The target is a nucleotidyltransferase from Thermoprotei, or possibly one domain of it: MTYSIDDLVEALSKLEKYGIKYVIIGDTVIQLALKSKELSGDIDLFVEEPSPLIEEELYRNIAENENWGYSTTEIGTPRLIARIGDKEIIIEIYENFMDIEIPDQVVAEAKTLKLRGLKVRVLHPEQYLVLKARQGVDLDKLAKYVKMLKRIDKKLLTKTIEYFPDEEQGLIIERLKSIGLEI

The starting design is a minibinder of 66 residues: RRNTALQYRAARAVVALFREAGEFPGGRSSRSGARRLFNRIRDDFPDATDDEEEIILDAIERFLAR

Modelled complex:
Amino acid sequence: MTYSIDDLVEALSKLEKYGIKYVIIGDTVIQLALKSKELSGDIDLFVEEPSPLIEEELYRNIAENENWGYSTTEIGTPRLIARIGDKEIIIEIYENFMDIEIPDQVVAEAKTLKLRGLKVRVLHPEQYLVLKARQGVDLDKLAKYVKMLKRIDKKLLTKTIEYFPDEEQGLIIERLKSIGLEI
Amino acid sequence: RRNTALQYRAARAVVALFREAGEFPGGRSSRSGARRLFNRIRDDFPDATDDEEEIILDAIERFLAR
Repeated sequence: MTYSIDDLVEALSKLEKYGIKYVIIGDTVIQLALKSKELSGDIDLFVEEPSPLIEEELYRNIAENENWGYSTTEIGTPRLIARIGDKEIIIEIYENFMDIEIPDQVVAEAKTLKLRGLKVRVLHPEQYLVLKARQGVDLDKLAKYVKMLKRIDKKLLTKTIEYFPDEEQGLIIERLKSIGLEI
Repeated sequence: RRNTALQYRAARAVVALFREAGEFPGGRSSRSGARRLFNRIRDDFPDATDDEEEIILDAIERFLAR
């Protein structure tokens, strides 16, 4: 299933009504960077507040109020099934918790895009690549993304790597090299 | 990961416990405190192995420390 930028904006605008502060992470980062006309897959949001762990009821109430589905991700965070027009768009909510960790500096340095008048914070593609390399999953897909991205800001890539503990940086660098980055 | 899901589930159970009591924990990060809380939510984890109990206790302790 595919959906439009307008569909994305409608879903995000509805979330912002409830005071959700978030940054777009996940594959949507790359789709926006490539200026794709059609979007696909889940919308992954890193939420700064309110905490989905502590304020889970708020997320459940959003789904109820908007007539959306509610479920949980594999780790137990909220998973909203947004009904936008005749489409169902999955929104997964994440926060820093134990092994899920996005450094505060990465969140602070995310870029702001204006999508149909809505200001939305989104990771830079370089930040996305570092986070995924650290996780060590979907490396085949990352390699394809690296080939599709016309420009990689190596300074930003290096800066992002440096926010992680020294003992993790070597493996992150190795994985980024394995997907085709010259660093 | 499977451990992350167990950890999150444990933290969520603790949050539910304190929401019912009208208080949130703060500054009580200790193994004994974590064990007392785990004993109150054990029914949510009836099939936990010894290894899984250690993961739960660590998660509760780390959550309380936040």

The site on the target is made mostly of loops. Leu53, Ile54, Ile75, Phe97, Met98 and Ile100 offer hydrophobic surface, with acidic residues such as Glu74, Glu95 and Asp99 among them. Gly76 and Thr77 lie in a strand, and Glu56, Glu57 and Arg60 in a helix. All structures here are computed, and every effect on binding is a prediction, not a measurement.

The binder meets this site mainly with helix 1, through Thr4, Ala5, Gln7, Tyr8, Ala11, Arg12 and Val15. Its helix 3 adds Arg62 and Phe63. Each round edits the working design, meaning the best so far, and is judged against it.

Round 1 makes Q7E and Y8F in helix 1, and predicted affinity decreases. Gln7 packs against the target's Phe97 and Met98, whereas glutamate keeps only Met98. Phenylalanine preserves the packing of Tyr8 on the target's Leu53, Gly76, Thr77 and Phe97, but has no hydroxyl and loses the hydrogen bond to the Leu53 backbone. Either loss could matter, and the pair is dropped.

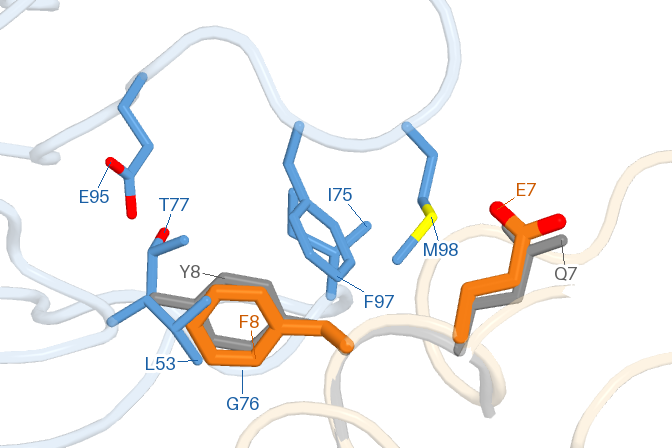
Q7E and Y8F near the target's Leu53, Phe97 and Met98, with old side chains in gray, new ones in orange and target residues in blue. The close-ups each come from a single predicted structure, whose polar contacts are dashed; the text follows the consensus of the predictions, so the two can differ.

Round 2 combines Q7M and V15Y. By the model, this binder is less likely to bind. Methionine at position 7 holds the target's Met98 but lets go of Phe97. Further along helix 1, the small Val15 rests on the target's Leu53, while the bulkier tyrosine lies against Ile54 instead. The binder's Tyr8 gains a hydrogen bond to the target's Glu95, apparently too little to compensate, and neither edit is kept.

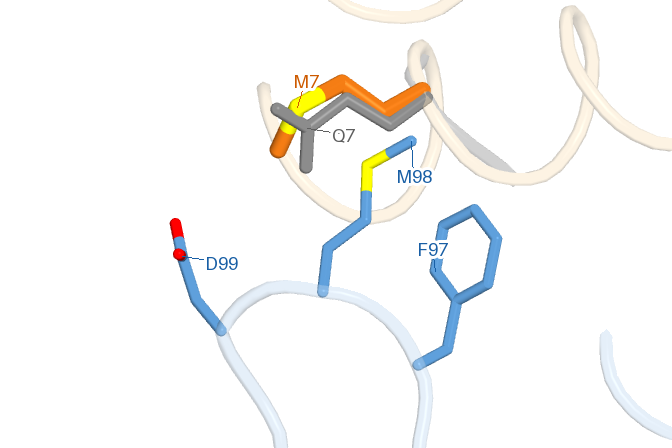
Q7M beside the target's Phe97, Met98 and Asp99.

With T4P and I56L in round 3, predicted affinity decreases. Thr4, near the start of helix 1, touches the target's Ile75 and Ile100, and proline retains only Ile100. The binder's position 56, in helix 3, makes no lasting target contact with either side chain. New contacts appear elsewhere, including the binder's Ala59 on the target's Met98, so the interface offers no clear explanation. The starting design stays in place.

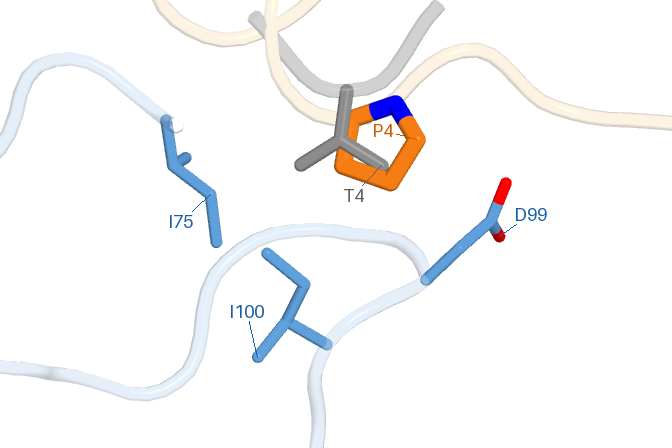
T4P with the target's Ile75, Asp99 and Ile100.

Round 4 brings R62Y to helix 3, and predicted affinity increases. Arginine lies against the target's Met98 alone, while tyrosine covers Phe97 as well. A flat aromatic ring plausibly suits this hydrophobic pair better than a flexible, charged chain. Helix 1 adjusts too: Tyr8 packs against and hydrogen bonds to the target's Glu95, and Arg12 trades a bond to the Gly76 backbone for packing on Leu53, although Gln7 slips off Phe97. Tyr62 enters the working design.

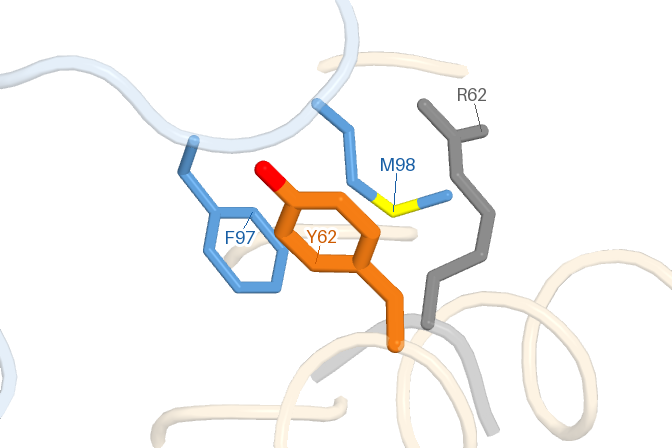
R62Y next to the target's Phe97 and Met98.

In round 5, Q7I and Y62F leave the binder much less likely to bind, by the model. Isoleucine adds the target's Phe97 to the Met98 contact of Gln7, and Phe62 covers the same residues as Tyr62. Elsewhere, the binder's Arg19 gains a hydrogen bond to the target's Ile54 backbone, but Tyr8 stops packing on Glu95 and Phe97, and Val15 leaves Ile54. Both edits remove polar groups, and the disturbance around Tyr8 may be the cost, though we cannot assign it to either one. They are discarded.

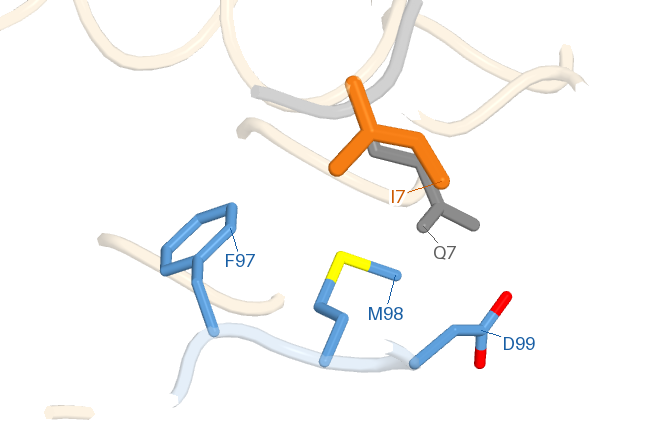
Q7I alongside the target's Phe97, Met98 and Asp99.

Round 6 tests Y8N alone. Predicted affinity decreases sharply. In the working design, Tyr8 packs among the target's Leu53, Ile75, Gly76, Thr77, Glu95 and Phe97, and hydrogen bonds to the Leu53 backbone and to Glu95. With asparagine, the model cannot place the binder with any confidence. A short amide probably can neither fill this space nor reach those partners, so tyrosine stays.

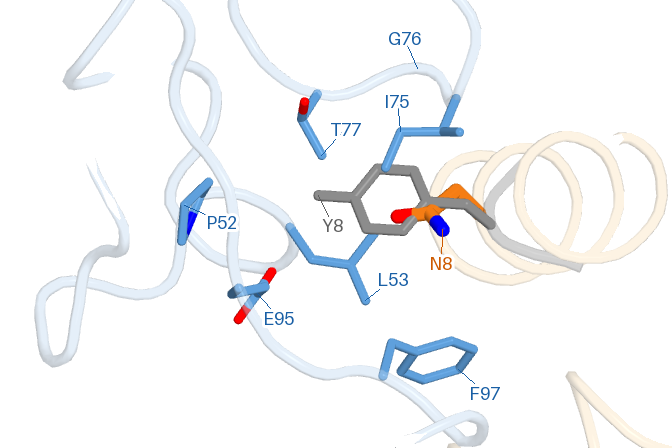
Y8N among the target's Leu53, Ile75, Gly76, Thr77, Glu95 and Phe97.

Y8Q and R66L follow in round 7, and the model rates the binder far less likely to bind. Once more there is no reliable bound structure from which to read new contacts. Arg66, at the binder's tail, only grazes the target's Asn96 and Phe97 beforehand, so the loss of Tyr8 is the likelier cause. Glutamine is longer than asparagine but still has no ring. Neither edit goes forward.

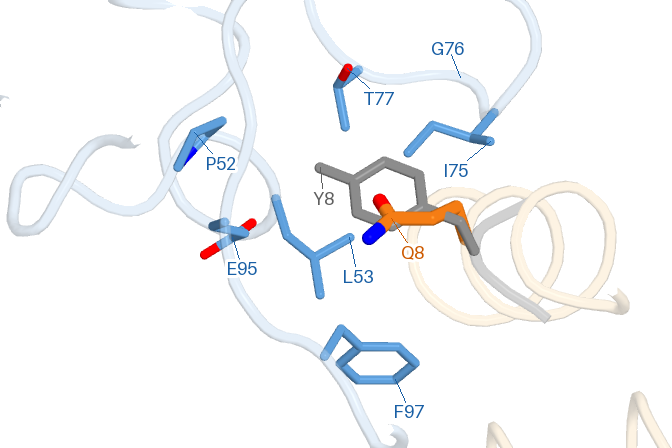
Y8Q in the space bounded by the target's Leu53, Thr77, Glu95 and Phe97.

Round 8 introduces R9Q in helix 1, and the binder is more likely to bind, by the model. Arg9 has no stable partner on the target. Glutamine packs on the target's Ile75 and hydrogen bonds to the backbone of Glu74 and Ile75, which suggests that its amide sits at a good distance from this loop. The binder's Gln7 regains Phe97, while Arg12 and Val15 give up packing on Leu53 and Ile54, respectively. Gln9 is carried forward.

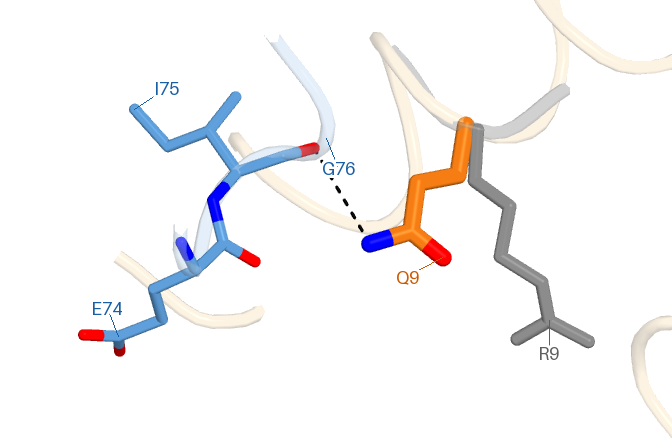
R9Q facing the target's Glu74, Ile75 and Gly76.

Round 9 pairs R2S with T4P, and predicted affinity increases. Arg2, in the binder's opening loop, makes no consistent contact, whereas serine hydrogen bonds to the target's Asp99. At position 4, threonine on the target's Ile75 gives way to proline on Ile100, and Gln9 loses its bond to the Ile75 backbone. Proline is often tolerated in the first turn of a helix, where its missing backbone NH costs little. T4P also appeared in round 3, with another partner edit and background, so neither round reveals its own effect. Both edits join the working design.

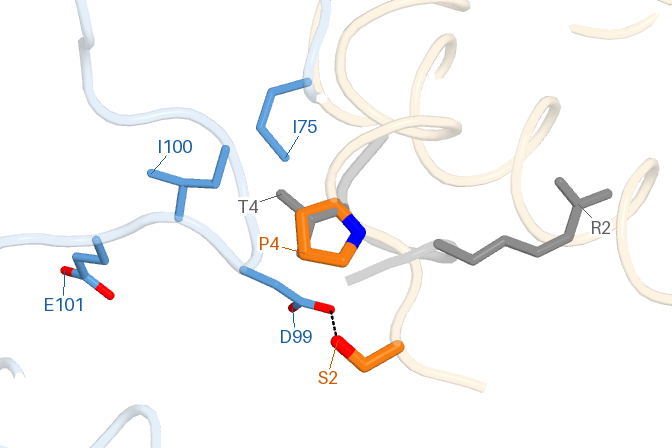
R2S and T4P near the target's Ile75, Asp99 and Ile100.

Predicted affinity decreases in round 10, where the edit is Y62R. The restored arginine keeps the target's Met98 and forms a salt bridge with Asp99, but leaves Phe97. This agrees with round 4: covering Phe97 with a ring seems to be worth more here than a charge pair, whose benefit is often modest when exposed to water. Tyr62 remains.

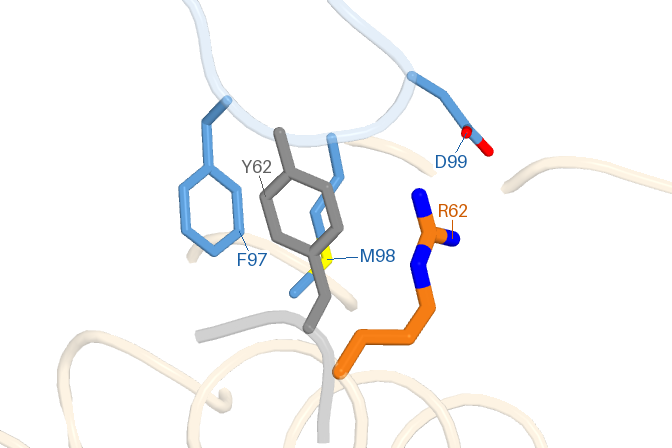
Y62R with the target's Phe97, Met98 and Asp99.

Round 11 makes A16R, and predicted affinity is essentially unchanged. Although position 16 is in helix 1, neither alanine nor arginine holds a contact with the target. Positive charge near an acidic site appears to do little without a partner, and the working design keeps alanine.

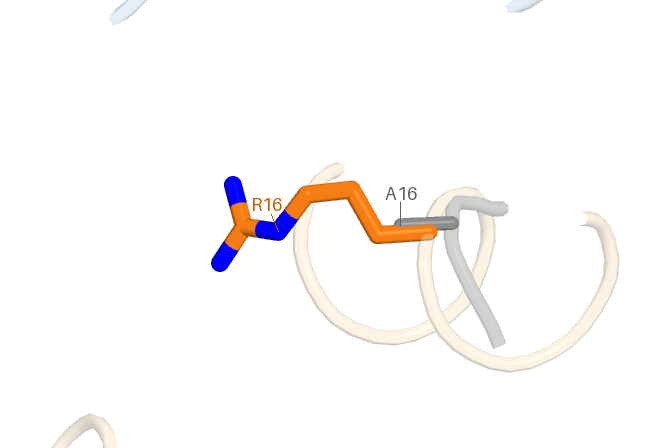
A16R, with no target residue near enough to be drawn.

In round 12 the edits are N3R and R19K, and the model finds the binder more likely to bind. Asn3 only brushes the target's Asp99, while arginine forms a salt bridge with it, and Ser2 gives up its hydrogen bond there. Further along helix 1, Lys19 keeps the bond that Arg19 makes to the target's Ile54 backbone and adds a salt bridge with Glu57. Gln9 also recovers its bond to the Ile75 backbone. Each new side chain finds an acidic partner, a plausible reason for the gain, though their shares cannot be separated. Both are kept.

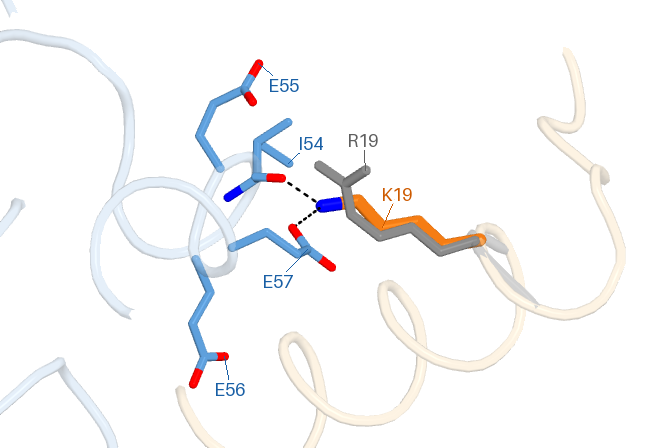
R19K beside the target's Ile54, Glu56 and Glu57.

Round 13 places histidines in helix 1 with A5H and Q9H. A large decrease in predicted affinity follows. His5 maintains the packing of Ala5 on the target's Ile75 and adds a hydrogen bond to the Glu74 backbone. His9, however, loses the hold that Gln9 has on Glu74 and Ile75. That loss is a reasonable suspect, but the extra bulk at position 5 may contribute, and both edits are set aside.

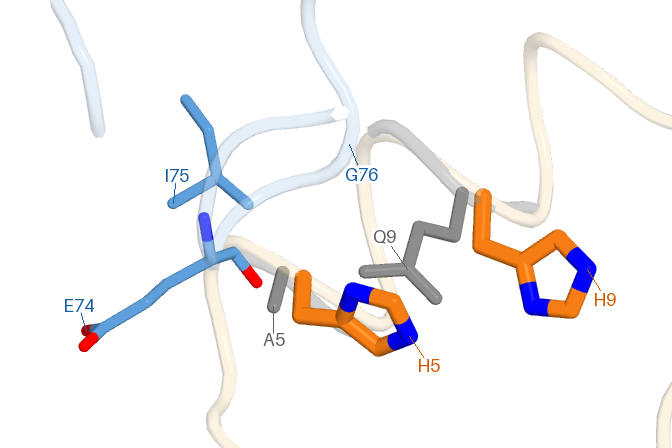
A5H and Q9H by the target's Glu74, Ile75 and Gly76.

P4Q, in round 14, leaves predicted affinity about where it was. Glutamine packs on the target's Ile100, as proline does, and also touches Asp99. Position 4 therefore seems not to depend on the proline ring, and the added contact brings no evident benefit. The working design retains Pro4.

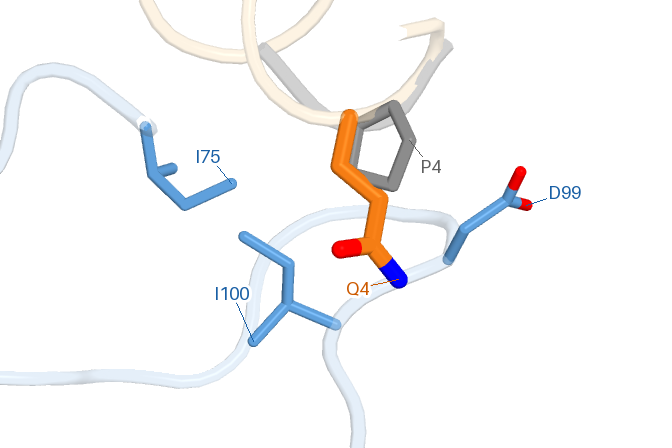
P4Q near the target's Ile75, Asp99 and Ile100.

Round 15 makes Y8F by itself, and the binder is less likely to bind, by the model. The ring keeps most of its packing but leaves the target's Phe97, and the hydrogen bonds to Glu95 and the Leu53 backbone disappear. The penalty is smaller than with asparagine or glutamine. We can infer that the ring seats the binder and the hydroxyl secures it further, so Tyr8 stays.

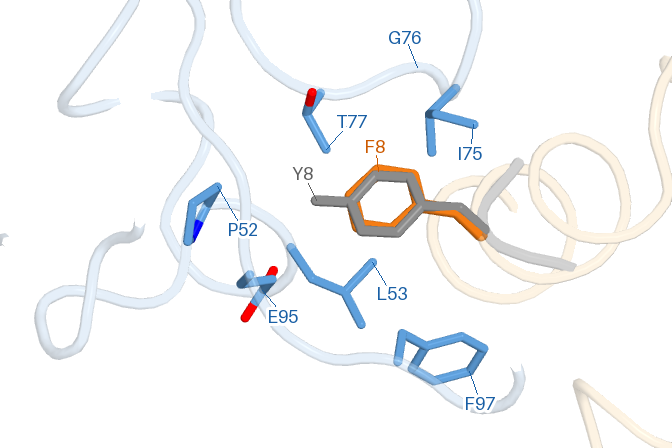
Y8F surrounded by the target's Leu53, Ile75, Thr77, Glu95 and Phe97.

With F63D in round 16, predicted affinity decreases steeply. Phe63, in helix 3, lies on the target's Leu53, Ile54 and Phe97. Aspartate still touches Leu53 and Ile54 but loses Phe97, and it brings a negative charge close to the target's Glu95. Lost hydrophobic cover and repulsion probably act together. The effect reaches helix 1, where Gln7 loses its packing and backbone hydrogen bond at the target's Asp99, and Tyr8 leaves Ile75. The edit is rejected.

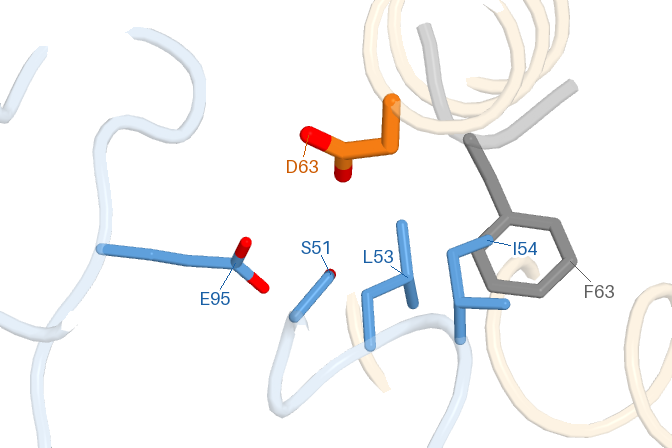
F63D near the target's Leu53, Ile54 and Glu95, with the old binder overlaid on the new pose.

Round 17 tries Q9E, and predicted affinity decreases. Glutamate has nearly the shape of glutamine, yet it merely skims the target's Ile75 and Gly76, and the backbone hydrogen bonds are gone. A carboxylate cannot donate to backbone carbonyls, and the target's Glu74 may repel it. The binder's Lys19 also loses its salt bridge with Glu57. Since arginine and histidine fail to engage this loop too, both the reach and the chemistry of the amide seem to matter. Gln9 is retained.

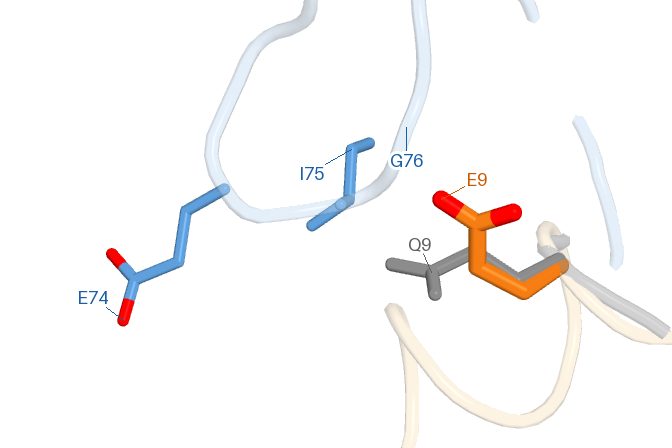
Q9E opposite the target's Glu74, Ile75 and Gly76.

In round 18, R28P makes no appreciable difference to predicted affinity. Position 28 lies in a binder loop and has no persistent target contact before or after, which fits the neutral result. The working design keeps Arg28.

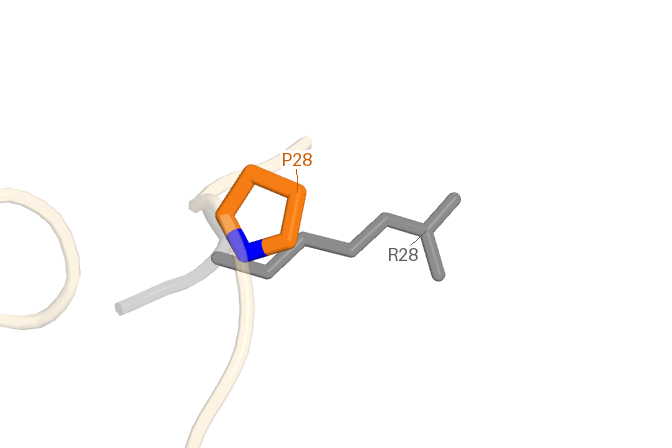
R28P, too far from the target for any of its residues to appear.

The best design overall is the one from round 12, carrying R2S, N3R, T4P, R9Q, R19K and R62Y. By the model it is far more likely to bind than the starting design, and its interface is predicted with confidence.

Its sequence is: RSRPALQYQAARAVVALFKEAGEFPGGRSSRSGARRLFNRIRDDFPDATDDEEEIILDAIEYFLAR

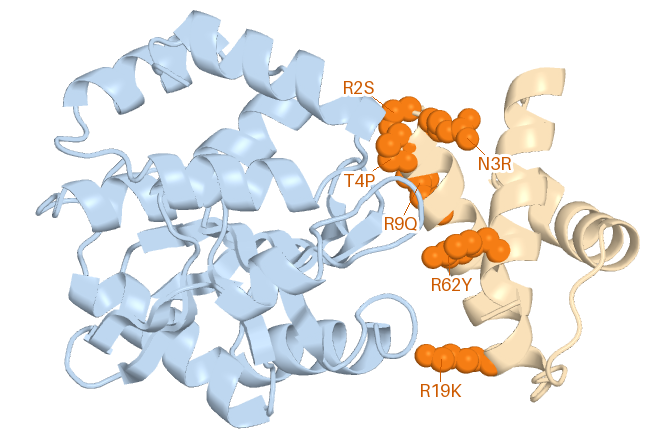
The final complex, with the target in pale blue, the binder in pale orange and the side chains that differ from the start as orange spheres.

For this target, the predictions favor aromatic side chains at the center of the interface. The binder's position 8 does best with tyrosine, whose ring packs between the target's Leu53, Ile75 and Phe97 and whose hydroxyl supplies hydrogen bonds. Tyr62 covers the target's Phe97 and Met98, and Phe63 covers Leu53, Ile54 and Phe97. The small Ala5, Ala11 and Val15 complete the packing, though none is tested alone.

Around that core, the predictions favor polar groups with definite partners. Gln9 bonds to the backbone of the target's Glu74 and Ile75. Gln7 packs on Phe97 and Met98 and bonds to Asp99, and every paired edit that replaces it fares worse. At the rim, the binder's Arg3 and Lys19, introduced together, meet the target's Asp99 and Glu57, while Arg12 pairs with Glu56 despite lying near the target's Arg60. Position 4 accepts proline or glutamine, and the edits at 16 and 28 matter little. The model argues against removing the ring or hydroxyl at position 8, trading the ring at 62 for arginine, and placing acidic side chains at 9 or 63, close to the target's own negative charges.